The target is a YraN family protein from Anthocerotibacteraceae.

Target sequence: MTKLPAEQGQSAEVWLAEQLTQQGWQVLARRWHCRWGELDLVLLGEELVVFVEVKARRQVGIDGQGLLAITPAKQRKLIRTAGLFLASREELEQCACRFDVALVGIQEAGFYLHTYISGAFEVAY

Starting minibinder sequence: MREELAEEAVRLAEKRPGDITEEELEEFARRMREYLEENPDDILFYFIFRRAMRYLRRRRRRRRR

Backbone model:
Amino acid sequence: MTKLPAEQGQSAEVWLAEQLTQQGWQVLARRWHCRWGELDLVLLGEELVVFVEVKARRQVGIDGQGLLAITPAKQRKLIRTAGLFLASREELEQCACRFDVALVGIQEAGFYLHTYISGAFEVAY
Amino acid sequence: MREELAEEAVRLAEKRPGDITEEELEEFARRMREYLEENPDDILFYFIFRRAMRYLRRRRRRRRR
């Protein structure tokens, strides 16, 4: 009921997960860890597992699109981590996977989804 | 071993869809997971095999035996 300032440190990942759940996505994991890295958010759709990298920013300027880039080194880490996640879940063997990026803005009134990029990068073979 | 898994993937891909059994696919998937546990740095190879598994399962489901 009470509206708190965005400065309360509420997680952008948790907020985004709640928004996506309301839209019908199933959240398989949040902040999943292994020795190779972390996955911010993991979603399940119809035979599709989506790994979402969540970026949260107080100011999203005119050219905020640069904030969505994921370096090749980060991509490799995410791919390794996703591979272990998928290997640990036999029920997901038939699912395709996709890597997305979400830019979540932070305002006094709370979080909002600024930009969502589906398929921000792919596994290079 | 990595070569053995690659050879098995090819063997399965060359079979007719109706000749591929669920047991063969489950065993291949098990070996893939085991390989990754023993070779954690070879994750790209795992994704390659994962795509092969998806292809083989789709072919099986589309075709009756």
């Amino acid at each position: 009921m009470t509206k708190l300032p965005a400065e309360q440190g509420q997680s952008a990942e948790v907020w985004l997960a709640e928004q996506l759940t309301q839209q019908g996505w199933q959240v398989l994991a949040r902040r999943w860890h292994c020795r190779w890295g972390e996955l911010d958010l993991v979603l399940l759709g119809e035979e599709l597992v989506v790994f979402v990298e969540v970026k949260a920013r107080r100011q999203v300027g005119i050219d905020g699109q640069g904030l969505l880039a994921i370096t090749p080194a980060k991509q490799r880490k995410l791919i390794r981590t996703a591979g272990l996640f998928l290997a640990s879940r036999e029920e997901l063997e038939q699912c395709a996977c996709r890597f997305d990026v979400a830019l979540v803005g932070i305002q006094e009134a709370g979080f909002y989804l600024h930009t969502y990029i589906s398929g921000a990068f792919e596994v290079a073979y | 071993m990595r070569e053995e898994l690659a050879e098995e993937a090819v063997r399965l891909a060359e079979k007719r869809p109706g000749d591929i059994t669920e047991e063969e696919l489950e065993e291949f998937a098990r070996r893939m997971r085991e390989y990754l546990e023993e070779n954690p740095d070879d994750i790209l190879f795992y994704f390659i095999f994962r795509r092969a598994m998806r292809y083989l399962r789709r072919r099986r489901r589309r075709r009756r035996r």

All structures and binding effects described here are computed, not measured, and may be mistaken.

In the first round, F47M ranks lower than the starting design, which serves as the reference. The swap replaces an aromatic ring in the binder's third helix with a flexible, sulfur-containing chain. Neither design has a reliably predicted placement on the target, so the decline cannot be traced to a particular contact.

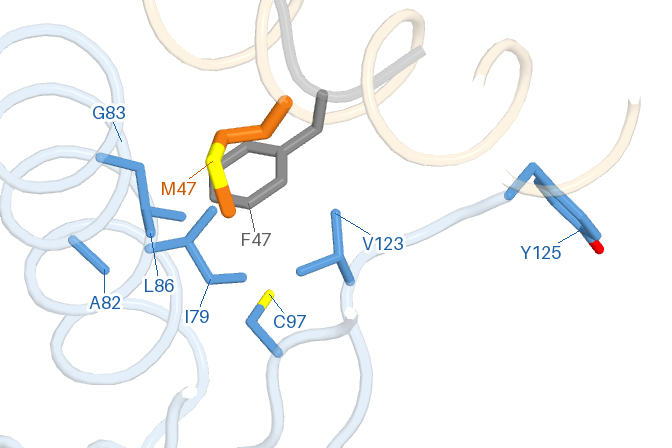
F47M is shown with target residues including Ile79, Leu86 and Val123, with the old side chain in gray, the new one in orange and the target's residues in blue. Throughout, dashed lines are the polar contacts of just the one model drawn; the discussion ignores those that don't recur across predictions.

R50E+R51S is expected to reduce affinity. Two adjacent arginines in the binder's third helix give way to an acid and a small polar residue, making this stretch much less positive. The binding mode remains uncertain, and the effects of the two swaps cannot be separated.

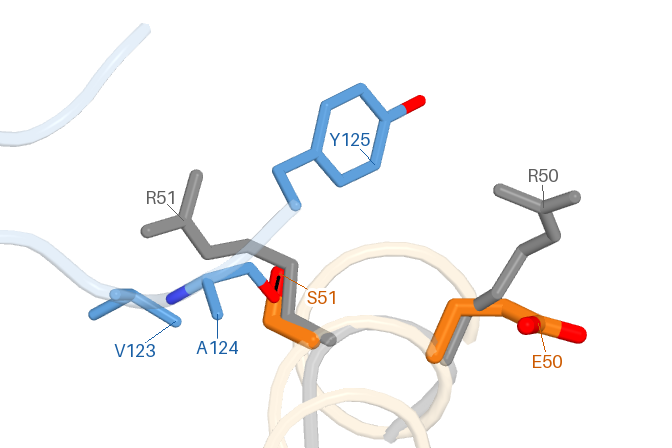
R50E+R51S is shown near target Val123, Ala124 and Tyr125, with the old binder superimposed on the new pose.

Y46R+R50H also ranks below the reference. The third helix loses an aromatic ring at position 46 and gains a positive charge there, while Arg50 becomes a shorter, mostly neutral histidine. Moving the charge one turn along the helix in this way yields no dependable pose.

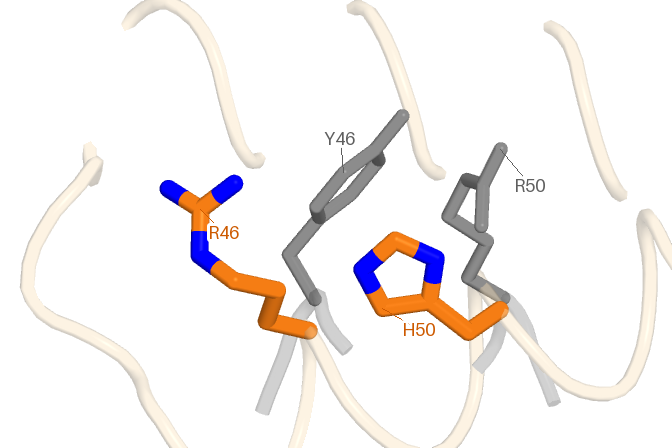
Y46R+R50H is shown with the old binder overlaid on the new pose and no target residue close enough to be drawn.

With R54N+R61Q, the design ranks lower. Both swaps turn arginines in the arginine-rich end of the third helix into neutral amides. The loss of charge or reach could matter, but there is no trustworthy interface against which to check either idea.

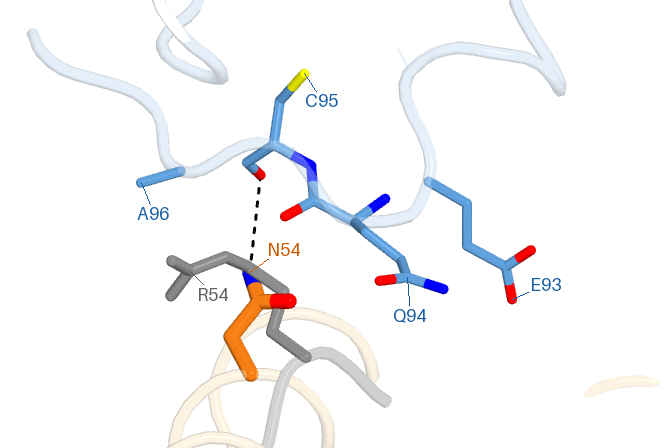
R54N is shown beside target Glu93, Gln94, Cys95 and Ala96.

The single swap R33F is expected to reduce affinity. It puts a hydrophobic ring in place of a long, charged side chain in the binder's second helix. The result suggests that arginine suits this position better, although the unsettled pose does not show why.

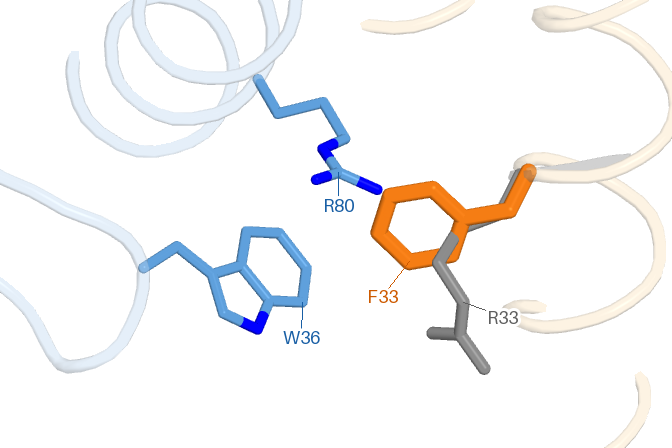
R33F is shown with target Trp36 and Arg80, the old binder being laid over the new pose.

I43E+L44T ranks lower than the reference. Two hydrophobic residues near the start of the binder's third helix become acidic and polar, respectively. Such side chains are costlier to bury, which may contribute, but no contacts can be assigned with confidence.

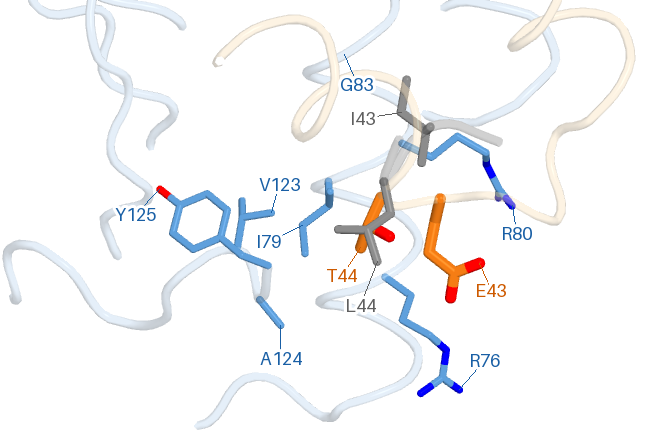
I43E+L44T is shown with target residues including Ile79, Arg80, Gly83 and Tyr125.

A lower rank follows F47V, again without a well-defined binding mode. Valine keeps binder position 47 hydrophobic but is much smaller than phenylalanine and less favorable in a helix. Together with F47M, this suggests that hydrophobicity alone does not substitute for the ring.

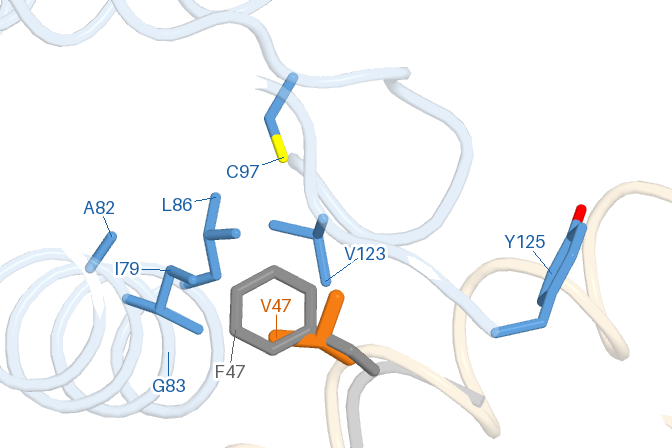
F47V is shown among target residues including Ile79, Ala82, Leu86 and Cys97.

Y46Q+R61M is expected to reduce affinity, so the starting design remains the reference. The binder's third helix trades a tyrosine for an amide and, near its far end, an arginine for an uncharged chain. The placement is still too uncertain to explain the result.

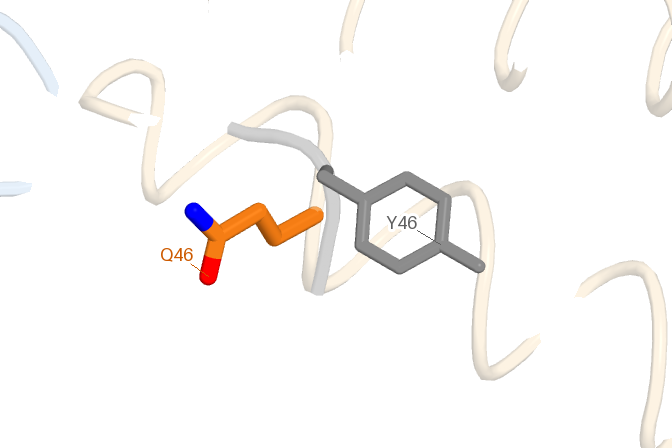
Y46Q is shown with the old binder superimposed on the new pose and no target residue within drawing distance.

In the next round, L36I ranks far higher and becomes the reference. The complex now has a credible pose, in which Ile36, in the binder's second helix, makes only glancing contact with Leu84 and Ala87 on a target helix. These light contacts hardly explain so large a gain. Isoleucine has the same size as leucine but branches closer to the backbone, so it may adjust how the binder's helices sit together and present their other side chains.

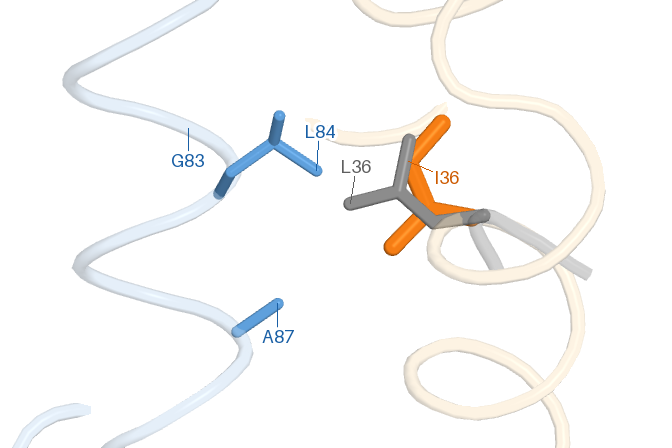
L36I is shown next to target Gly83, Leu84 and Ala87.

Made on this new reference, I48G ranks lower. Ile48, in the binder's third helix, rests against the target's terminal Tyr125, whereas glycine only grazes it. The loss of that hydrophobic contact is a plausible cause, as is the weak tendency of glycine to form helices.

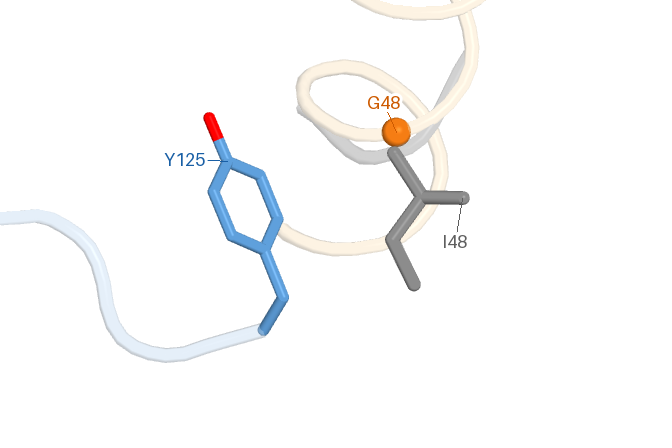
I48G is shown alongside target Tyr125.

D41I+F49H is expected to reduce affinity. In the reference, Asp41 in the loop between the binder's second and third helices forms a salt bridge with target Arg80, and binder Phe49 just brushes target Glu93. The variant loses its well-defined pose. Isoleucine cannot pair with arginine, but histidine at position 49 might also disturb the binder's own packing, so either swap could be responsible.

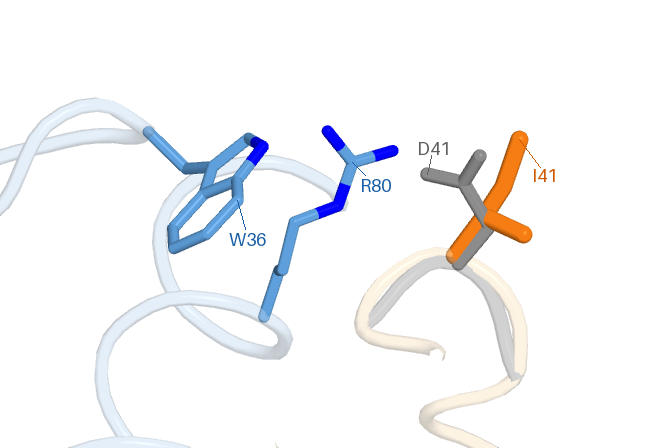
D41I is shown near target Trp36 and Arg80.

A29V+D41N ranks far below the reference and has no reliable placement. Ala29, in the binder's second helix, had been lying against target Glu93, where a branched valine may be too bulky. Asparagine preserves the shape of binder Asp41 but removes the charge that pairs with target Arg80. Both rounds that remove this salt bridge rank lower, which suggests that it matters, although each includes a second swap.

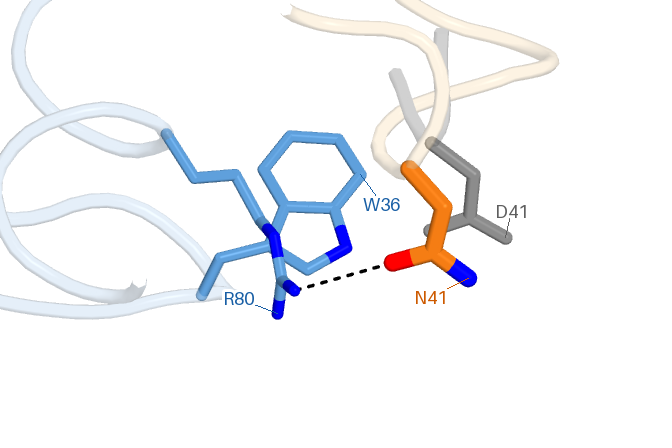
D41N is shown with target Trp36 and Arg80.

A large drop in affinity is expected from R33L. Binder Arg33 lies against target Ala87 and Glu90 and forms salt bridges with Glu90 and Glu93. With leucine there, the pose becomes uncertain. This acidic patch appears to call for a long, positive side chain, a reading that also fits the earlier result with phenylalanine.

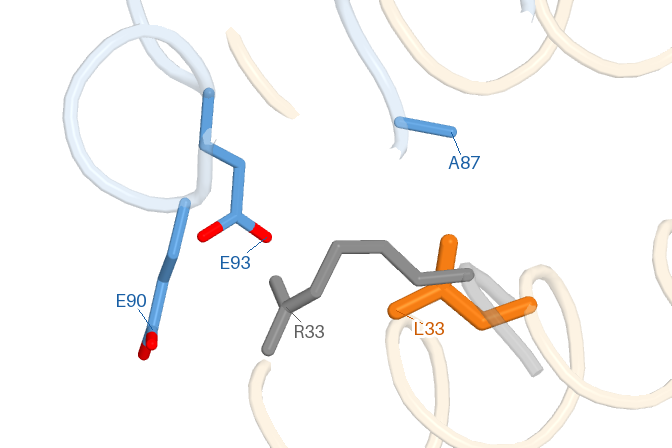
R33L is shown facing target Ala87, Glu90 and Glu93.

I43Q likewise ranks far lower. Binder Ile43 sits against Arg80 and Gly83 of the target helix, and the glutamine variant no longer settles into a clear binding mode. Because glycine has no side chain, this contact brings the binder close to the target's backbone. A long polar group may fit poorly there, in keeping with the earlier round containing I43E.

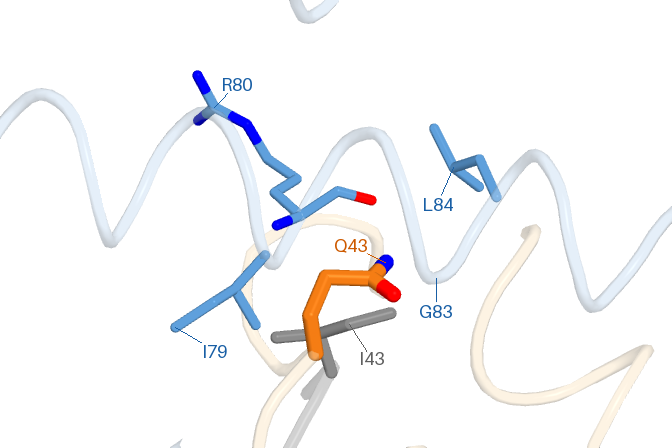
I43Q is shown beside target Ile79, Arg80, Gly83 and Leu84.

I43A+I48G is expected to enhance affinity greatly, and both swaps are carried into the reference. Binder Ala43 contacts target Ile79 in place of Arg80 and Gly83, while Gly48 again scarcely reaches target Tyr125. The surrounding interface shifts as well. Binder Pro40 now meets target Arg80, binder Leu44 meets target Ile79, and binder Phe47 gains target Ala82 while giving up Tyr125.

Since I48G alone ranked lower on the same reference, the gain probably comes from I43A or from the combination, as alanine is not tested by itself. A small nonpolar side chain at position 43 may let the binder's third helix seat more closely against the target.

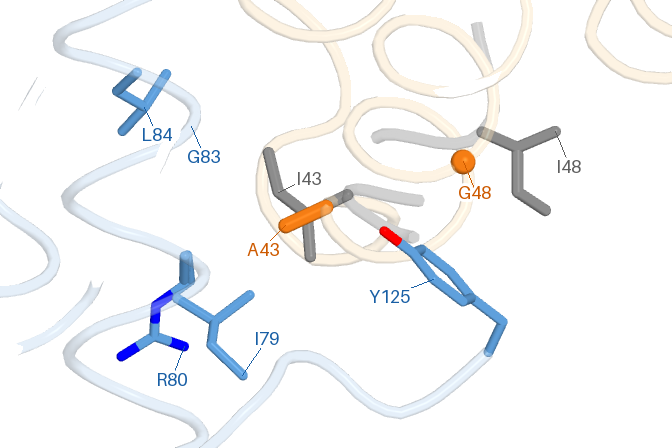
I43A+I48G is shown with target Ile79, Arg80, Gly83, Leu84 and Tyr125.

Reversing a charge with R57E ranks lower. Both arginine and glutamate at this position in the binder's third helix lie against target Gln94, so the direct contact does not account for the difference. One possibility is that a negative charge is less welcome near the target loop that carries Glu90 and Glu93.

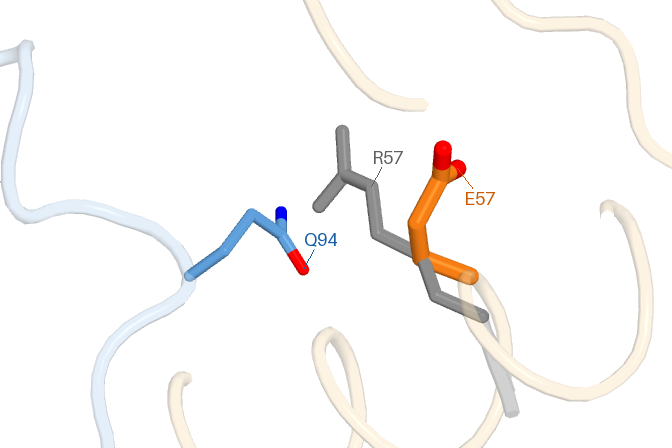
R57E is shown next to target Gln94.

F47R is expected to reduce affinity sharply. In the reference, binder Phe47 occupies a largely hydrophobic pocket formed by Ile79, Ala82, Gly83 and Leu86 of the target helix, Cys97 and Phe99 of a strand, and Val123 near the chain's end. The arginine variant has no dependable pose, probably because burying a charge in this pocket is costly. Methionine and valine also ranked lower in earlier rounds, which suggests that the pocket favors a large aromatic ring.

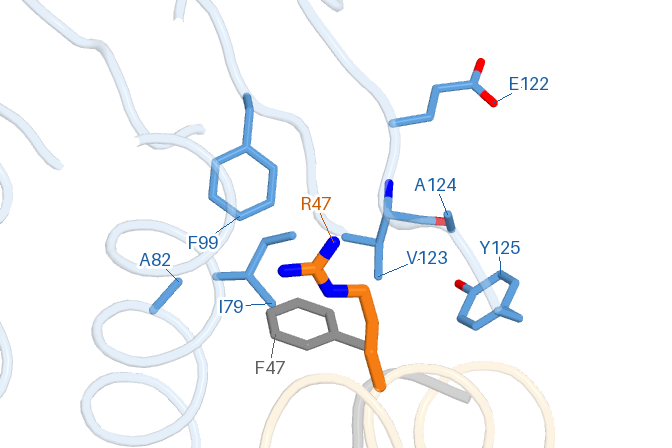
F47R is shown with target residues including Ile79, Ala82, Phe99 and Val123, the variant being overlaid on the earlier design's pose.

L44P+M53Y ranks higher and is adopted as the reference. Binder Pro44 retains the contact that leucine made with target Ile79 and adds target Tyr125. Proline is often tolerated in the first turn of a helix, as here, and its ring can stack against an aromatic side chain. Farther along the same helix, Tyr53 lies against target Glu93, whereas methionine had no consistent partner.

Elsewhere, binder Arg51 gains a hydrogen bond to target Tyr125, and binder Ile36 and Ala43 pick up target Gly83 and Arg80, respectively. Binder Ala29 loses target Glu93, binder Pro40 loses target Leu84, and binder Tyr46 loses target Ala87. The improvement may reflect this overall resettling and cannot be assigned to either swap alone.

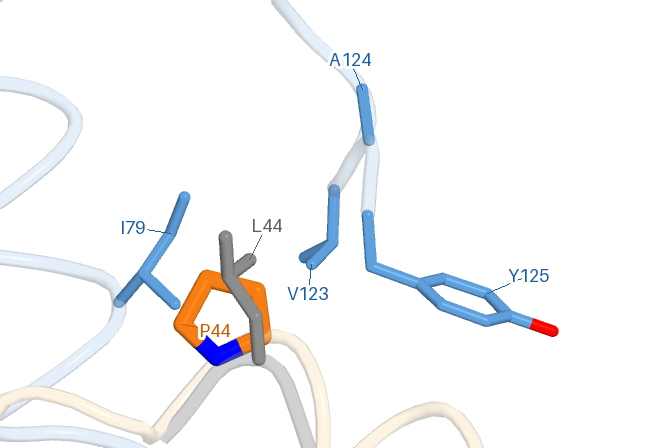
L44P is shown near target Ile79, Val123, Ala124 and Tyr125.

With I36L+Y46M, the design ranks far lower. The restored leucine at binder position 36 contacts target Gly83 just as isoleucine does. Binder Tyr46 also covers Gly83, but methionine keeps no stable contact with the target. Losing a flat ring over this exposed stretch of helix may be costly, and so may undoing the favorable L36I swap. The round does not distinguish between the two.

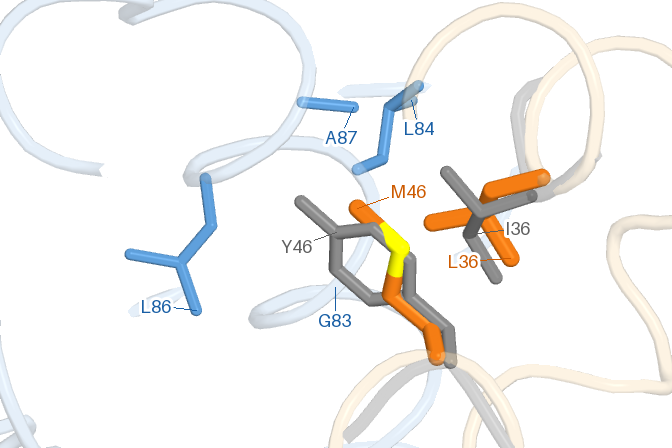
I36L+Y46M is shown with target Gly83, Leu84, Leu86 and Ala87.

The best design overall is therefore L36I+I43A+L44P+I48G+M53Y, which ranks far higher than the starting design and has a confidently predicted interface.

Final sequence: MREELAEEAVRLAEKRPGDITEEELEEFARRMREYIEENPDDAPFYFGFRRAYRYLRRRRRRRRR

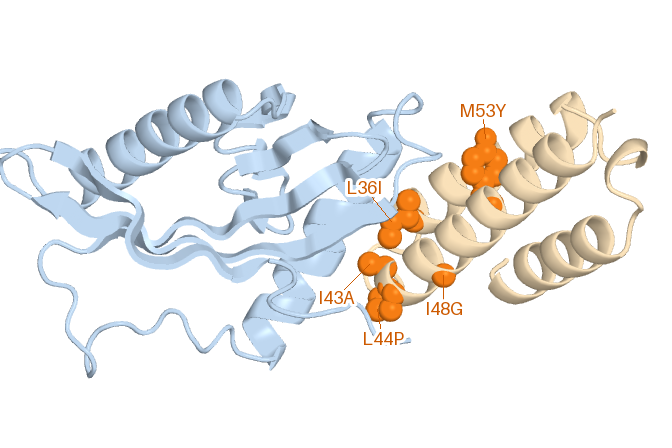
The whole final complex is shown with the target in pale blue, the binder in pale orange and the side chains that differ from the start as orange spheres.

Against this target, the predictions favor a hydrophobic center with matched charges around it. Binder Phe47 fills the pocket between the target's Ile79–Leu86 helix segment and Cys97, Phe99 and Val123, and smaller, more flexible or charged replacements all rank lower. Beside it, the favored design places compact nonpolar residues, Ala43 and Pro44, against target Ile79, and covers target Gly83 with Ile36 and Tyr46. Isoleucine is preferred to leucine at binder position 36, and long polar side chains are best avoided at 43. Binder Gly48 and Tyr53 are supported only as members of pairs, and glycine at 48 is unfavorable by itself.

Around this center, the predictions favor a long positive side chain at binder position 33 for target Glu90 and Glu93 and, less certainly, an acid at 41 for target Arg80. The binder's third helix supplies further contacts through its arginines. Arg50 hydrogen-bonds to the backbone of target Leu92 and Cys95, Arg51 bonds to target Tyr125, Arg54 lies along target Gln94, Cys95 and Ala96, and Arg57 meets target Gln94. Of these, only Arg57 is tested alone. Binder Glu26 remains close to the like-charged target Glu93, a possible repulsion that no round examines. On the whole, the predictions favor keeping the salt bridges and the aromatic anchor, and keeping added negative charge away from the target's acidic loop.